Target, a putative response regulator receiver protein from Sphingomonadaceae: MAINKNESAVRRALLVEDDEGVRRSLQLLLHWRGYDVRSYAGAASALTSGDVESADLLIADFNLPDGTGLDVLRSLRNRGWRGRSILITGFHTPAIEADARAQGFDSVLEKPLRQQTLLAAL

Starting nanobody: EVQLVESGGGLVQPGGSLRLSCTASGMTFDRYTMGWYRQAPGNQRELAATISYKGKPTYADSVKGRFTISRDKNTVYLQMNSLKPEDTAVYYCHLFTLDSVTGSDNYWGQGTQVTVSS

A model of the two together, with the target as the first chain:
Amino acid sequence: MAINKNESAVRRALLVEDDEGVRRSLQLLLHWRGYDVRSYAGAASALTSGDVESADLLIADFNLPDGTGLDVLRSLRNRGWRGRSILITGFHTPAIEADARAQGFDSVLEKPLRQQTLLAAL
Amino acid sequence: EVQLVESGGGLVQPGGSLRLSCTASGMTFDRYTMGWYRQAPGNQRELAATISYKGKPTYADSVKGRFTISRDKNTVYLQMNSLKPEDTAVYYCHLFTLDSVTGSDNYWGQGTQVTVSS
């Protein structure tokens, strides 16, 4: 059997982050790790895109201009999406951690985000 | 019933300007993100600009520096400057909120044609 490009194939990451600098930095890091990154500055644009169904990974900021990253995952799960999920937050509290875990986030990472910490959560 | 009334489209030469507006009625907008999406023939509908209920704008890379989104009560505006033929599309007003149990509420306008041609 020929080696399928899917073993080294680009997986799709949905990145929802309103800070342009953070968004571009994460987009570059994820691209370097082999992801096809589709990035959005808010929940509305992410959830109205055609990219949601094919995404393997969600990375969402907790604080978005039009909601929270928790709302984004809840909406995706309600649509039957079952990919991996990472919440990033500038303020890591027990309440945020509890809500994220209850909604099914696989990881909750605190900003400023260290490269090694993000890579370990992938 | 929510109604979205779009206006401001038309034919313009490259380098010209247009201002789109969309007035929504039948609801309270204090929790909605308003925006403009566009669709050229043969393409998927894509984001042009949004403005959140907190007043924060976002832009597609292709329109940054040329388009400005703003809102005033129940009306959202898109000022489009330095228009290029690539901006030719049907522009749709879009309202979005996360207050639905099933995910999100979306409302779409019927669209207004913008044509940039010499």

The site on the target spans a helical patch (Ala43, Ala44, Ser45, Leu47, Thr48), a more polar helical face (Asp71, Arg74, Ser75, Asn78, Arg79), and loops carrying Asp18, Ala41 and Leu64 through Gly67. All mutations are in the nanobody, numbered sequentially rather than by an antibody scheme. Every structure and binding effect here is computed, not measured.

The first candidate is S52I + F96G + S104L. In CDR2, Ser52 hydrogen-bonds to the target's Pro65 backbone and touches Asp66. In CDR3, Phe96 covers the target's Ala43, Ala44, Leu47 and Thr48, while Ser104 grazes Ser75 and Arg79. Predicted affinity drops sharply, and no reliable complex emerges. Losing a hydroxyl and an aromatic ring could both matter, but their effects can't be separated.

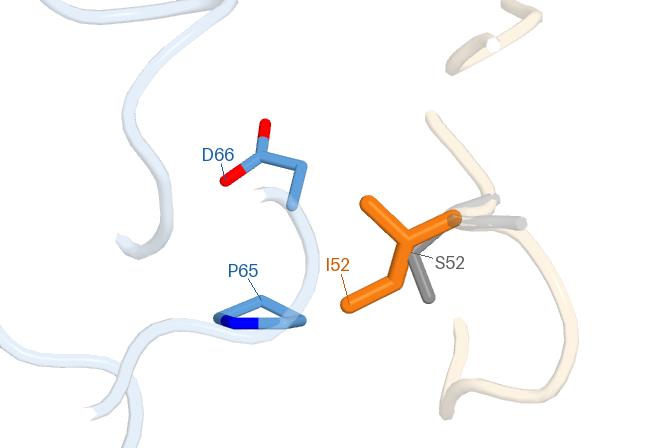
S52I overlaid on the earlier pose near Pro65 and Asp66, with the old side chain gray, the new one orange and target residues blue. These views use one predicted model apiece and draw its polar contacts as dashes; the text goes by what most predictions agree on, which may be fewer bonds.

Next is T33V + F96Y + T102D. Thr33 in CDR1 rests against the target's Ala44, Phe96 covers the helical patch, and Thr102 has no steady partner. The outcome is a heavily destabilized complex in the model, with no trustworthy placement. Tyrosine's hydroxyl may suit that largely nonpolar patch poorly, though either other mutation could be responsible.

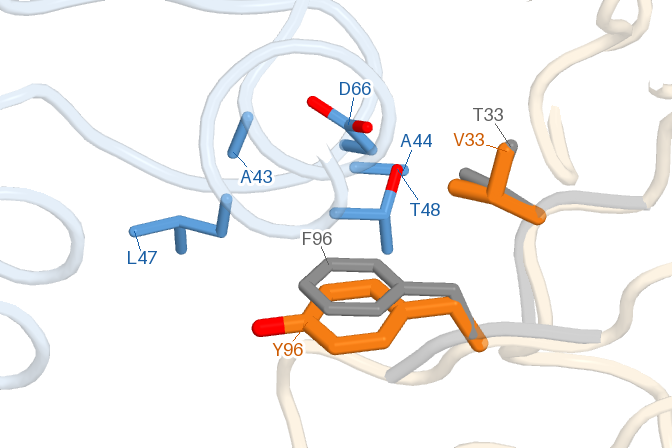
F96Y and T33V overlaid on the earlier pose, with the target's Ala43, Ala44, Leu47, Thr48 and Asp66.

S52N alone replaces the serine bonded to the target's Pro65 backbone. It greatly weakens predicted binding and leaves the pose uncertain. Asparagine can donate hydrogen bonds too, so I suspect the trouble is its extra size and different geometry.

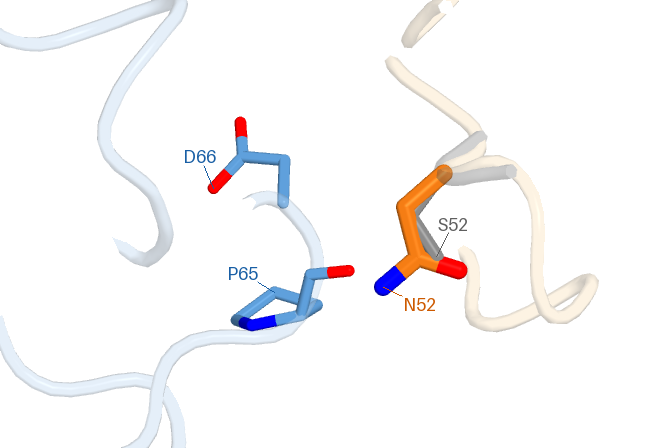
S52N overlaid on the earlier pose, beside the target's Pro65 and Asp66.

L98N changes the CDR3 leucine lying against the target's Asp71. Per the model, binding moves steeply downward, without a dependable pose. A polar partner for aspartate sounds reasonable, but leucine probably supplies a close nonpolar fit that the shorter amide can't.

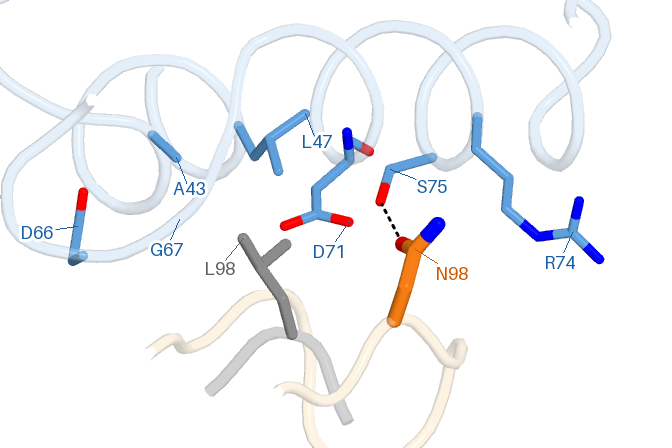
L98N with nearby target residues, including Leu47, Asp71 and Arg74.

S52R puts arginine in place of the serine against the target's Pro65 and Asp66. Honestly, this looks like a big step backward in the prediction, and the nanobody finds no clear placement. Any attraction to Asp66 is likely outweighed by crowding.

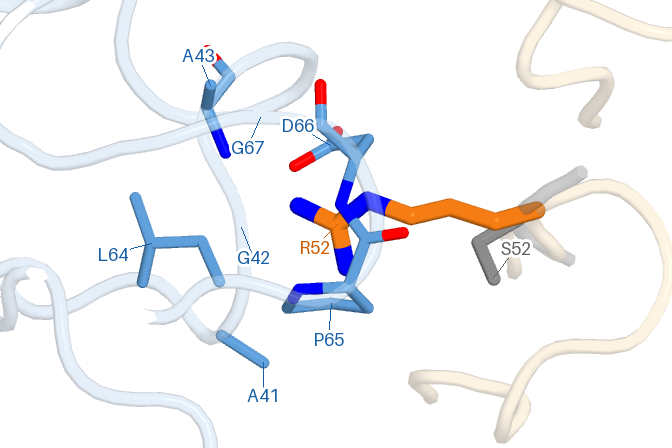
S52R overlaid on the earlier pose, with target residues including Leu64 through Gly67.

T58Q lengthens a CDR2 side chain touching the target's Ala41. Predicted affinity stays about level. Gln58 keeps that contact and the nanobody's Leu98 picks up the target's Ala43, so there seems to be room here, but little for glutamine to gain. The starting sequence remains the working design.

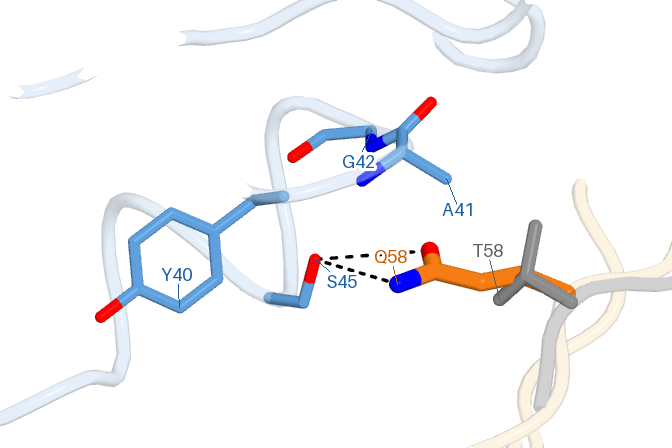
T58Q beside the target's Tyr40, Ala41, Gly42 and Ser45.

L98I swaps the leucine against the target's Asp71 for its isomer. Computed affinity decreases, less severely than with asparagine, and the pose is again doubtful. Greasiness apparently helps without being enough, perhaps because isoleucine branches closer to the backbone.

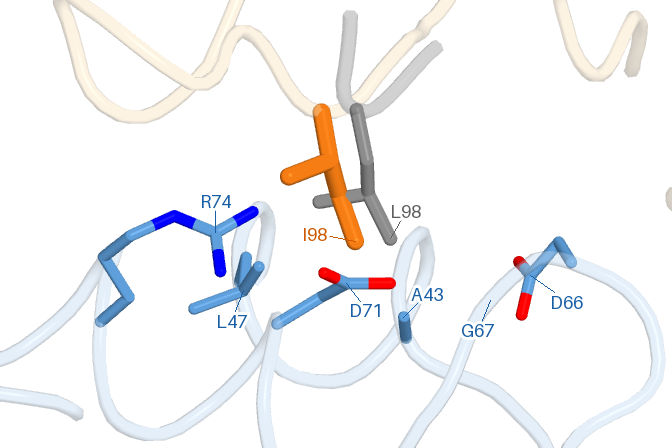
L98I among target residues including Ala43, Leu47 and Asp71.

D30T removes a CDR1 charge that has no steady target contact. The mutation is predicted to stabilize the complex, and it joins the working design. Thr30 has no steady contact either, but in CDR3, Ser104 now hydrogen-bonds to the target's Arg79 and Asn106 to its Thr48. The nanobody's Tyr37 loses its hydrogen bond to Thr48, and Phe96 loses touch with that residue. The contacts don't explain how position 30 brings this about.

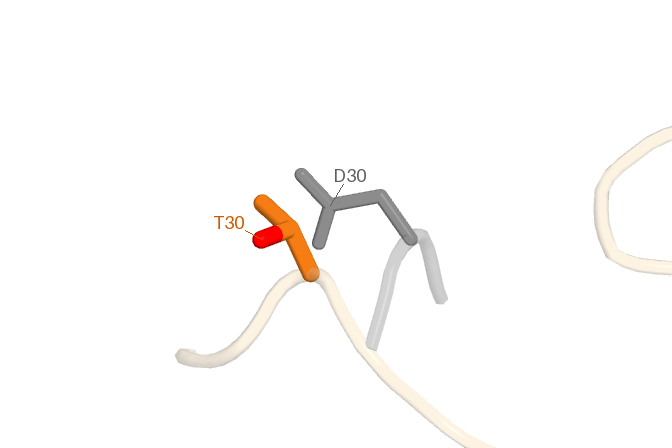
D30T, with the old binder overlaid on the new pose and no target residue close enough to draw.

H94Q replaces a histidine at the base of CDR3 that leans on the target's Thr48. It strengthens predicted binding and is carried forward with D30T. Gln94 hydrogen-bonds to Thr48, presumably because a flexible amide reaches the hydroxyl more easily than a rigid ring.

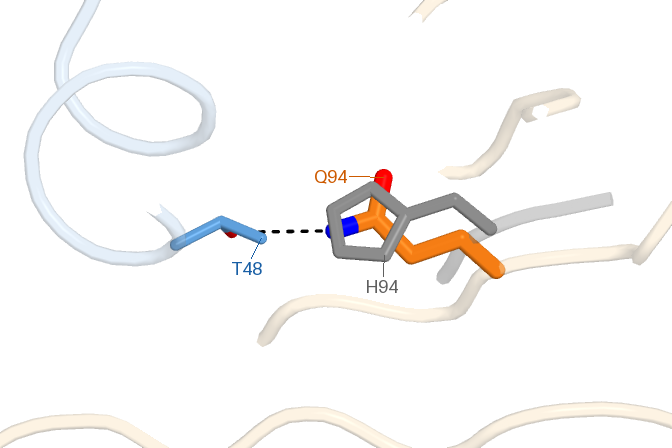
H94Q next to the target's Thr48.

Y53S trims away the CDR2 ring resting on the target's Asp66. Modelled binding falls below that of the working design. Ser53 makes no steady contact, and a new one between the nanobody's Thr58 and the target's Pro65 apparently can't make up for the lost surface.

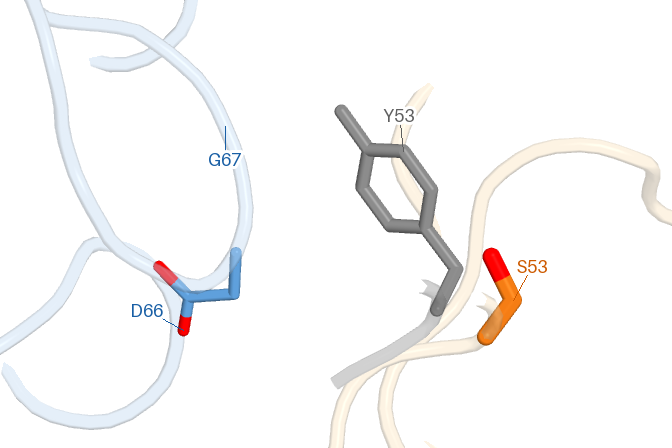
Y53S near the target's Asp66 and Gly67.

S52N returns on the updated background, where Ser52 still bonds to the target's Pro65 backbone and touches Asp66. Once more the model sees a major setback and no convincing complex. The same result on both backgrounds suggests a local need for a small side chain.

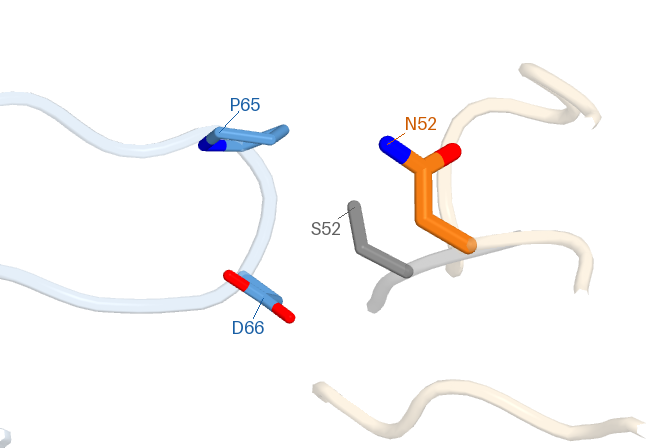
S52N beside the target's Pro65 and Asp66.

N106T shortens the CDR3 residue that hydrogen-bonds to and rests on the target's Thr48. Affinity is expected to stay roughly level, and the mutation isn't adopted here. Thr106 only brushes Thr48, so that bond seems dispensable, perhaps because the nanobody's Gln94 already serves the same residue.

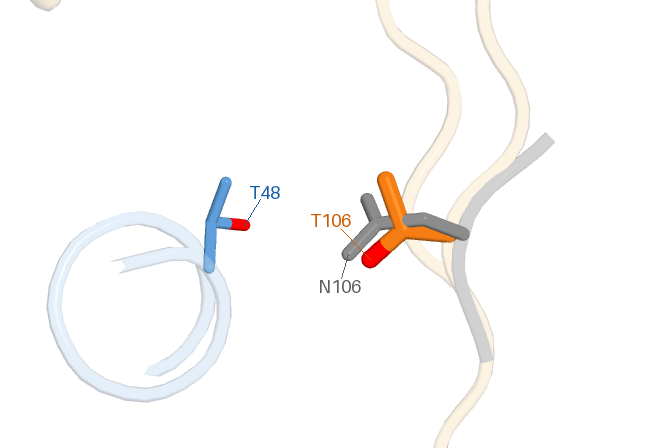
N106T next to the target's Thr48.

G103N adds a side chain where CDR3 skims the target's Arg74, Ser75 and Asn78. Predicted affinity decreases. Asn103 contacts and hydrogen-bonds to both Arg74 and Ser75, yet the backbone bond between the nanobody's Thr102 and the target's Asn78 disappears. Glycine may allow a loop shape worth more than the added bonds.

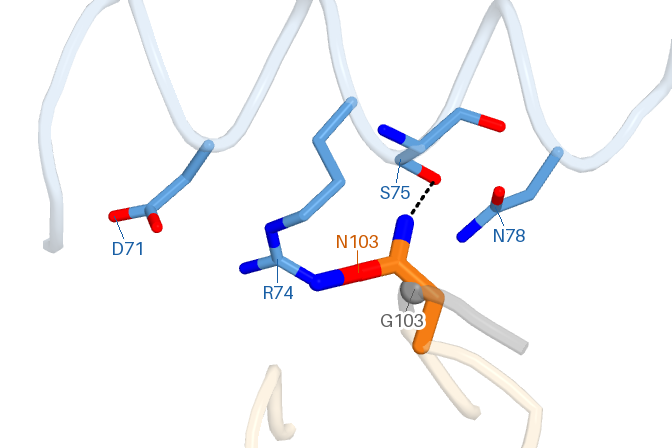
G103N facing the target's Asp71, Arg74, Ser75 and Asn78.

F96L + V101I + N106Q alters the phenylalanine over the target's Ala43, Ala44 and Leu47, a valine grazing Asn78, and the asparagine bonded to Thr48. The computed complex is less stable. Leu96 misses Ala43, Ile101 has no steady partner, and Gln106 bonds to the Leu47 backbone instead. The nanobody's Tyr37 regains its bond to Thr48 and its Asp105 pairs with Arg79, but its Lys56, Thr102 and Ser104 lose their links to Asp18, Asn78 and Arg79 respectively. That suggests a broad shift, which I can't pin on one mutation.

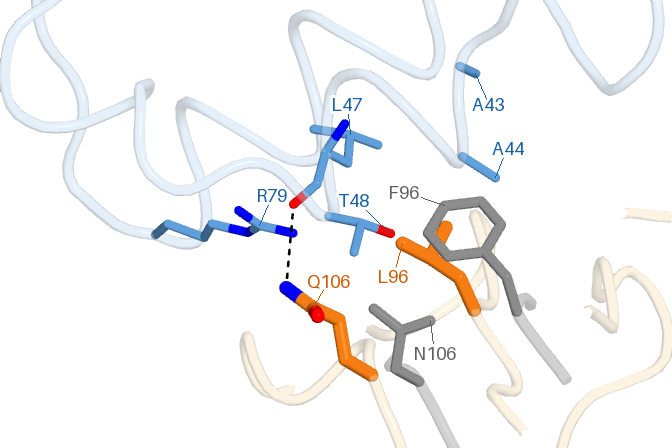
F96L and N106Q with the target's Ala43, Ala44, Leu47, Thr48 and Arg79.

T33D + K54S + T102G changes the threonine on the target's Ala44, a CDR2 lysine hydrogen-bonded to the Leu64 backbone, and the threonine whose backbone bonds to Asn78. Predicted binding weakens drastically, with no credible pose. A charge buried against alanine is a plausible culprit, though a looser CDR3 or the missing lysine could contribute.

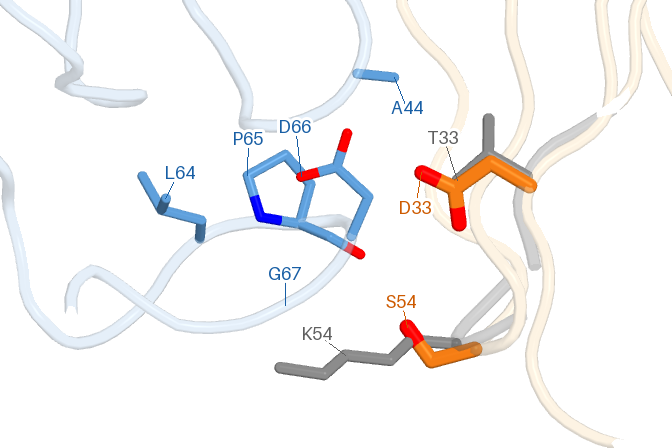
T33D and K54S overlaid on the earlier pose, with the target's Ala44 and Leu64 through Gly67.

In T58D + T102S + N106T, the old residues respectively brush the target's Ala41, bond through the backbone to Asn78, and bond to Thr48. Per the model, binding moves upward, and all three enter the working design. Asp58 hydrogen-bonds to the target's Ser45, Ser102 keeps the Asn78 bond, and Thr106 just grazes Thr48. A carboxylate is a good acceptor for a serine hydroxyl, and N106T alone was about neutral, but neither T58D nor T102S is tested separately, so the credit stays shared.

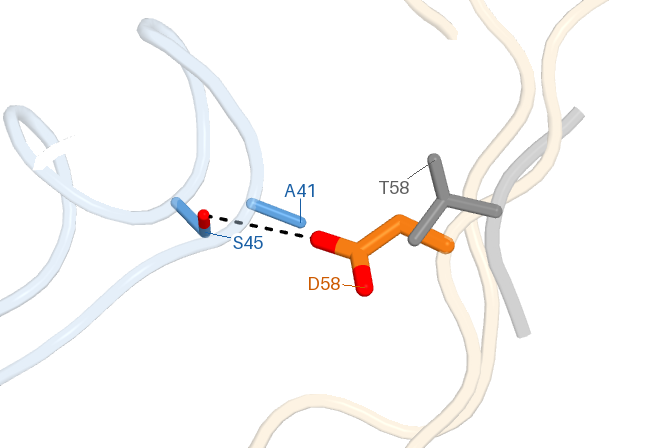
T58D near the target's Ala41 and Ser45.

K54W replaces the lysine that bonds to the target's Leu64 backbone and lies along Pro65. This one looks like a step backward in the model. Trp54 still touches Pro65, but the hydrogen bond is gone, as is a salt bridge between the nanobody's Arg31 and the target's Asp71.

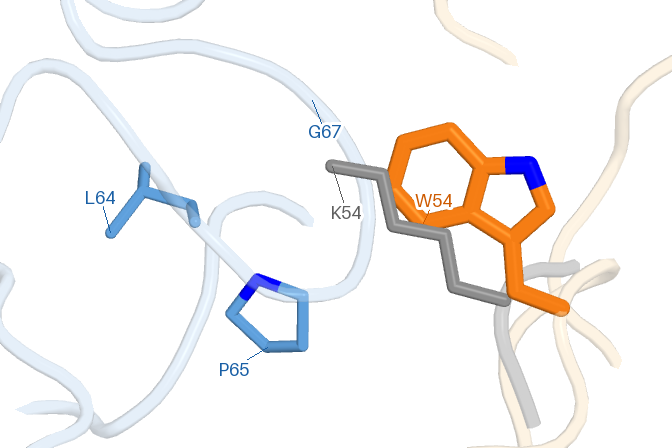
K54W beside the target's Leu64, Pro65 and Gly67.

K54L puts a smaller nonpolar residue in place of that lysine on the target's Leu64 and Pro65. Predicted affinity holds about level, and lysine stays. Leu54 makes only slight contact with Pro65 and gives up the same hydrogen bond and salt bridge. Those losses alone therefore don't explain the tryptophan result, and its bulk is the likelier problem.

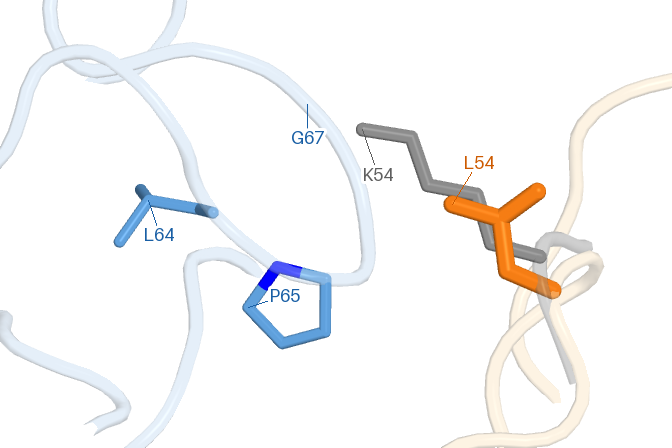
K54L beside the target's Leu64, Pro65 and Gly67.

T33V + K54F + K56R changes the threonine on the target's Ala44, the lysine bonded to Leu64, and the lysine that pairs with Asp18 and touches Pro65. Computed affinity falls far below that of the working design, and the placement is unreliable. Larger side chains may crowd the Pro65 loop, but T33V also appears in an earlier steep drop, so the cause is unresolved.

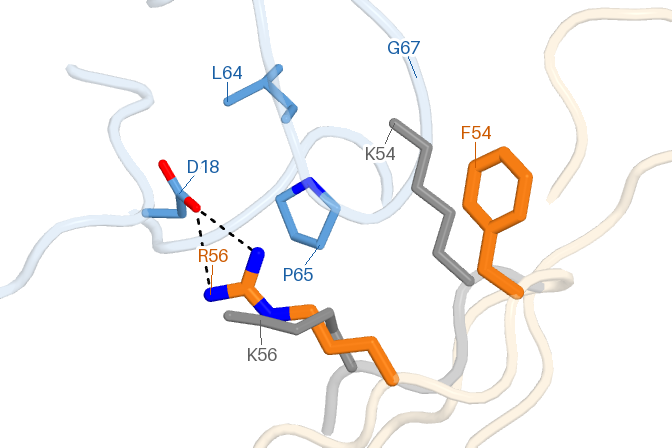
K56R and K54F overlaid on the earlier pose, with the target's Asp18, Leu64, Pro65 and Gly67.

The best design overall is D30T + T58D + H94Q + T102S + N106T, predicted to bind far better than the start and with a confidently modelled interface: EVQLVESGGGLVQPGGSLRLSCTASGMTFTRYTMGWYRQAPGNQRELAATISYKGKPDYADSVKGRFTISRDKNTVYLQMNSLKPEDTAVYYCQLFTLDSVSGSDTYWGQGTQVTVSS

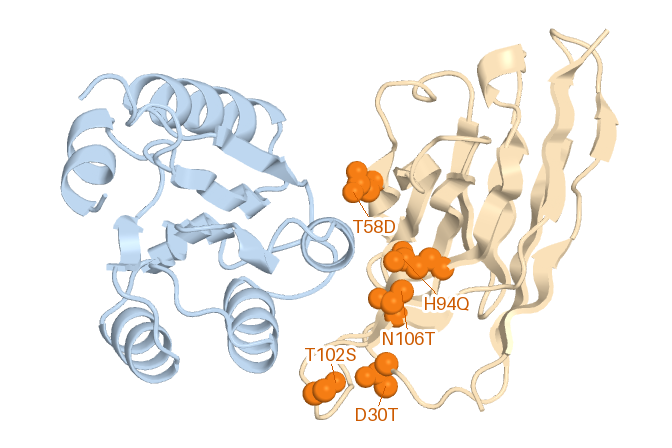
The final complex, with the target pale blue, the nanobody pale orange and side chains that differ from the start as orange spheres.

So what does this target want? Along its Pro65 loop, the predictions favor a small hydroxyl at nanobody position 52 and a ring at 53 against Asp66. Lys56 reaches the target's Asp18, while 54 accepts lysine or leucine better than tryptophan. On the helical patch, they favor Gln94 bonding to the target's Thr48, which framework Tyr37 and Trp108 also touch. Thr33, Phe96 and an Asp58 that bonds to Ser45 complete that area, although the evidence for those three comes from combined mutations.

Toward the polar face, the predictions favor leucine at 98 against the target's Asp71 and glycine at 103, in a loop that lets the Ser102 backbone reach Asn78 and Ser104 reach Ser75 and Arg79. Just outside the interface, threonine fares better than aspartate at 30. They disfavor enlarging Ser52, shrinking Tyr53, changing the shape or polarity of Leu98, and adding hydrogen bonds at the apparent expense of the CDR3 loop's fit.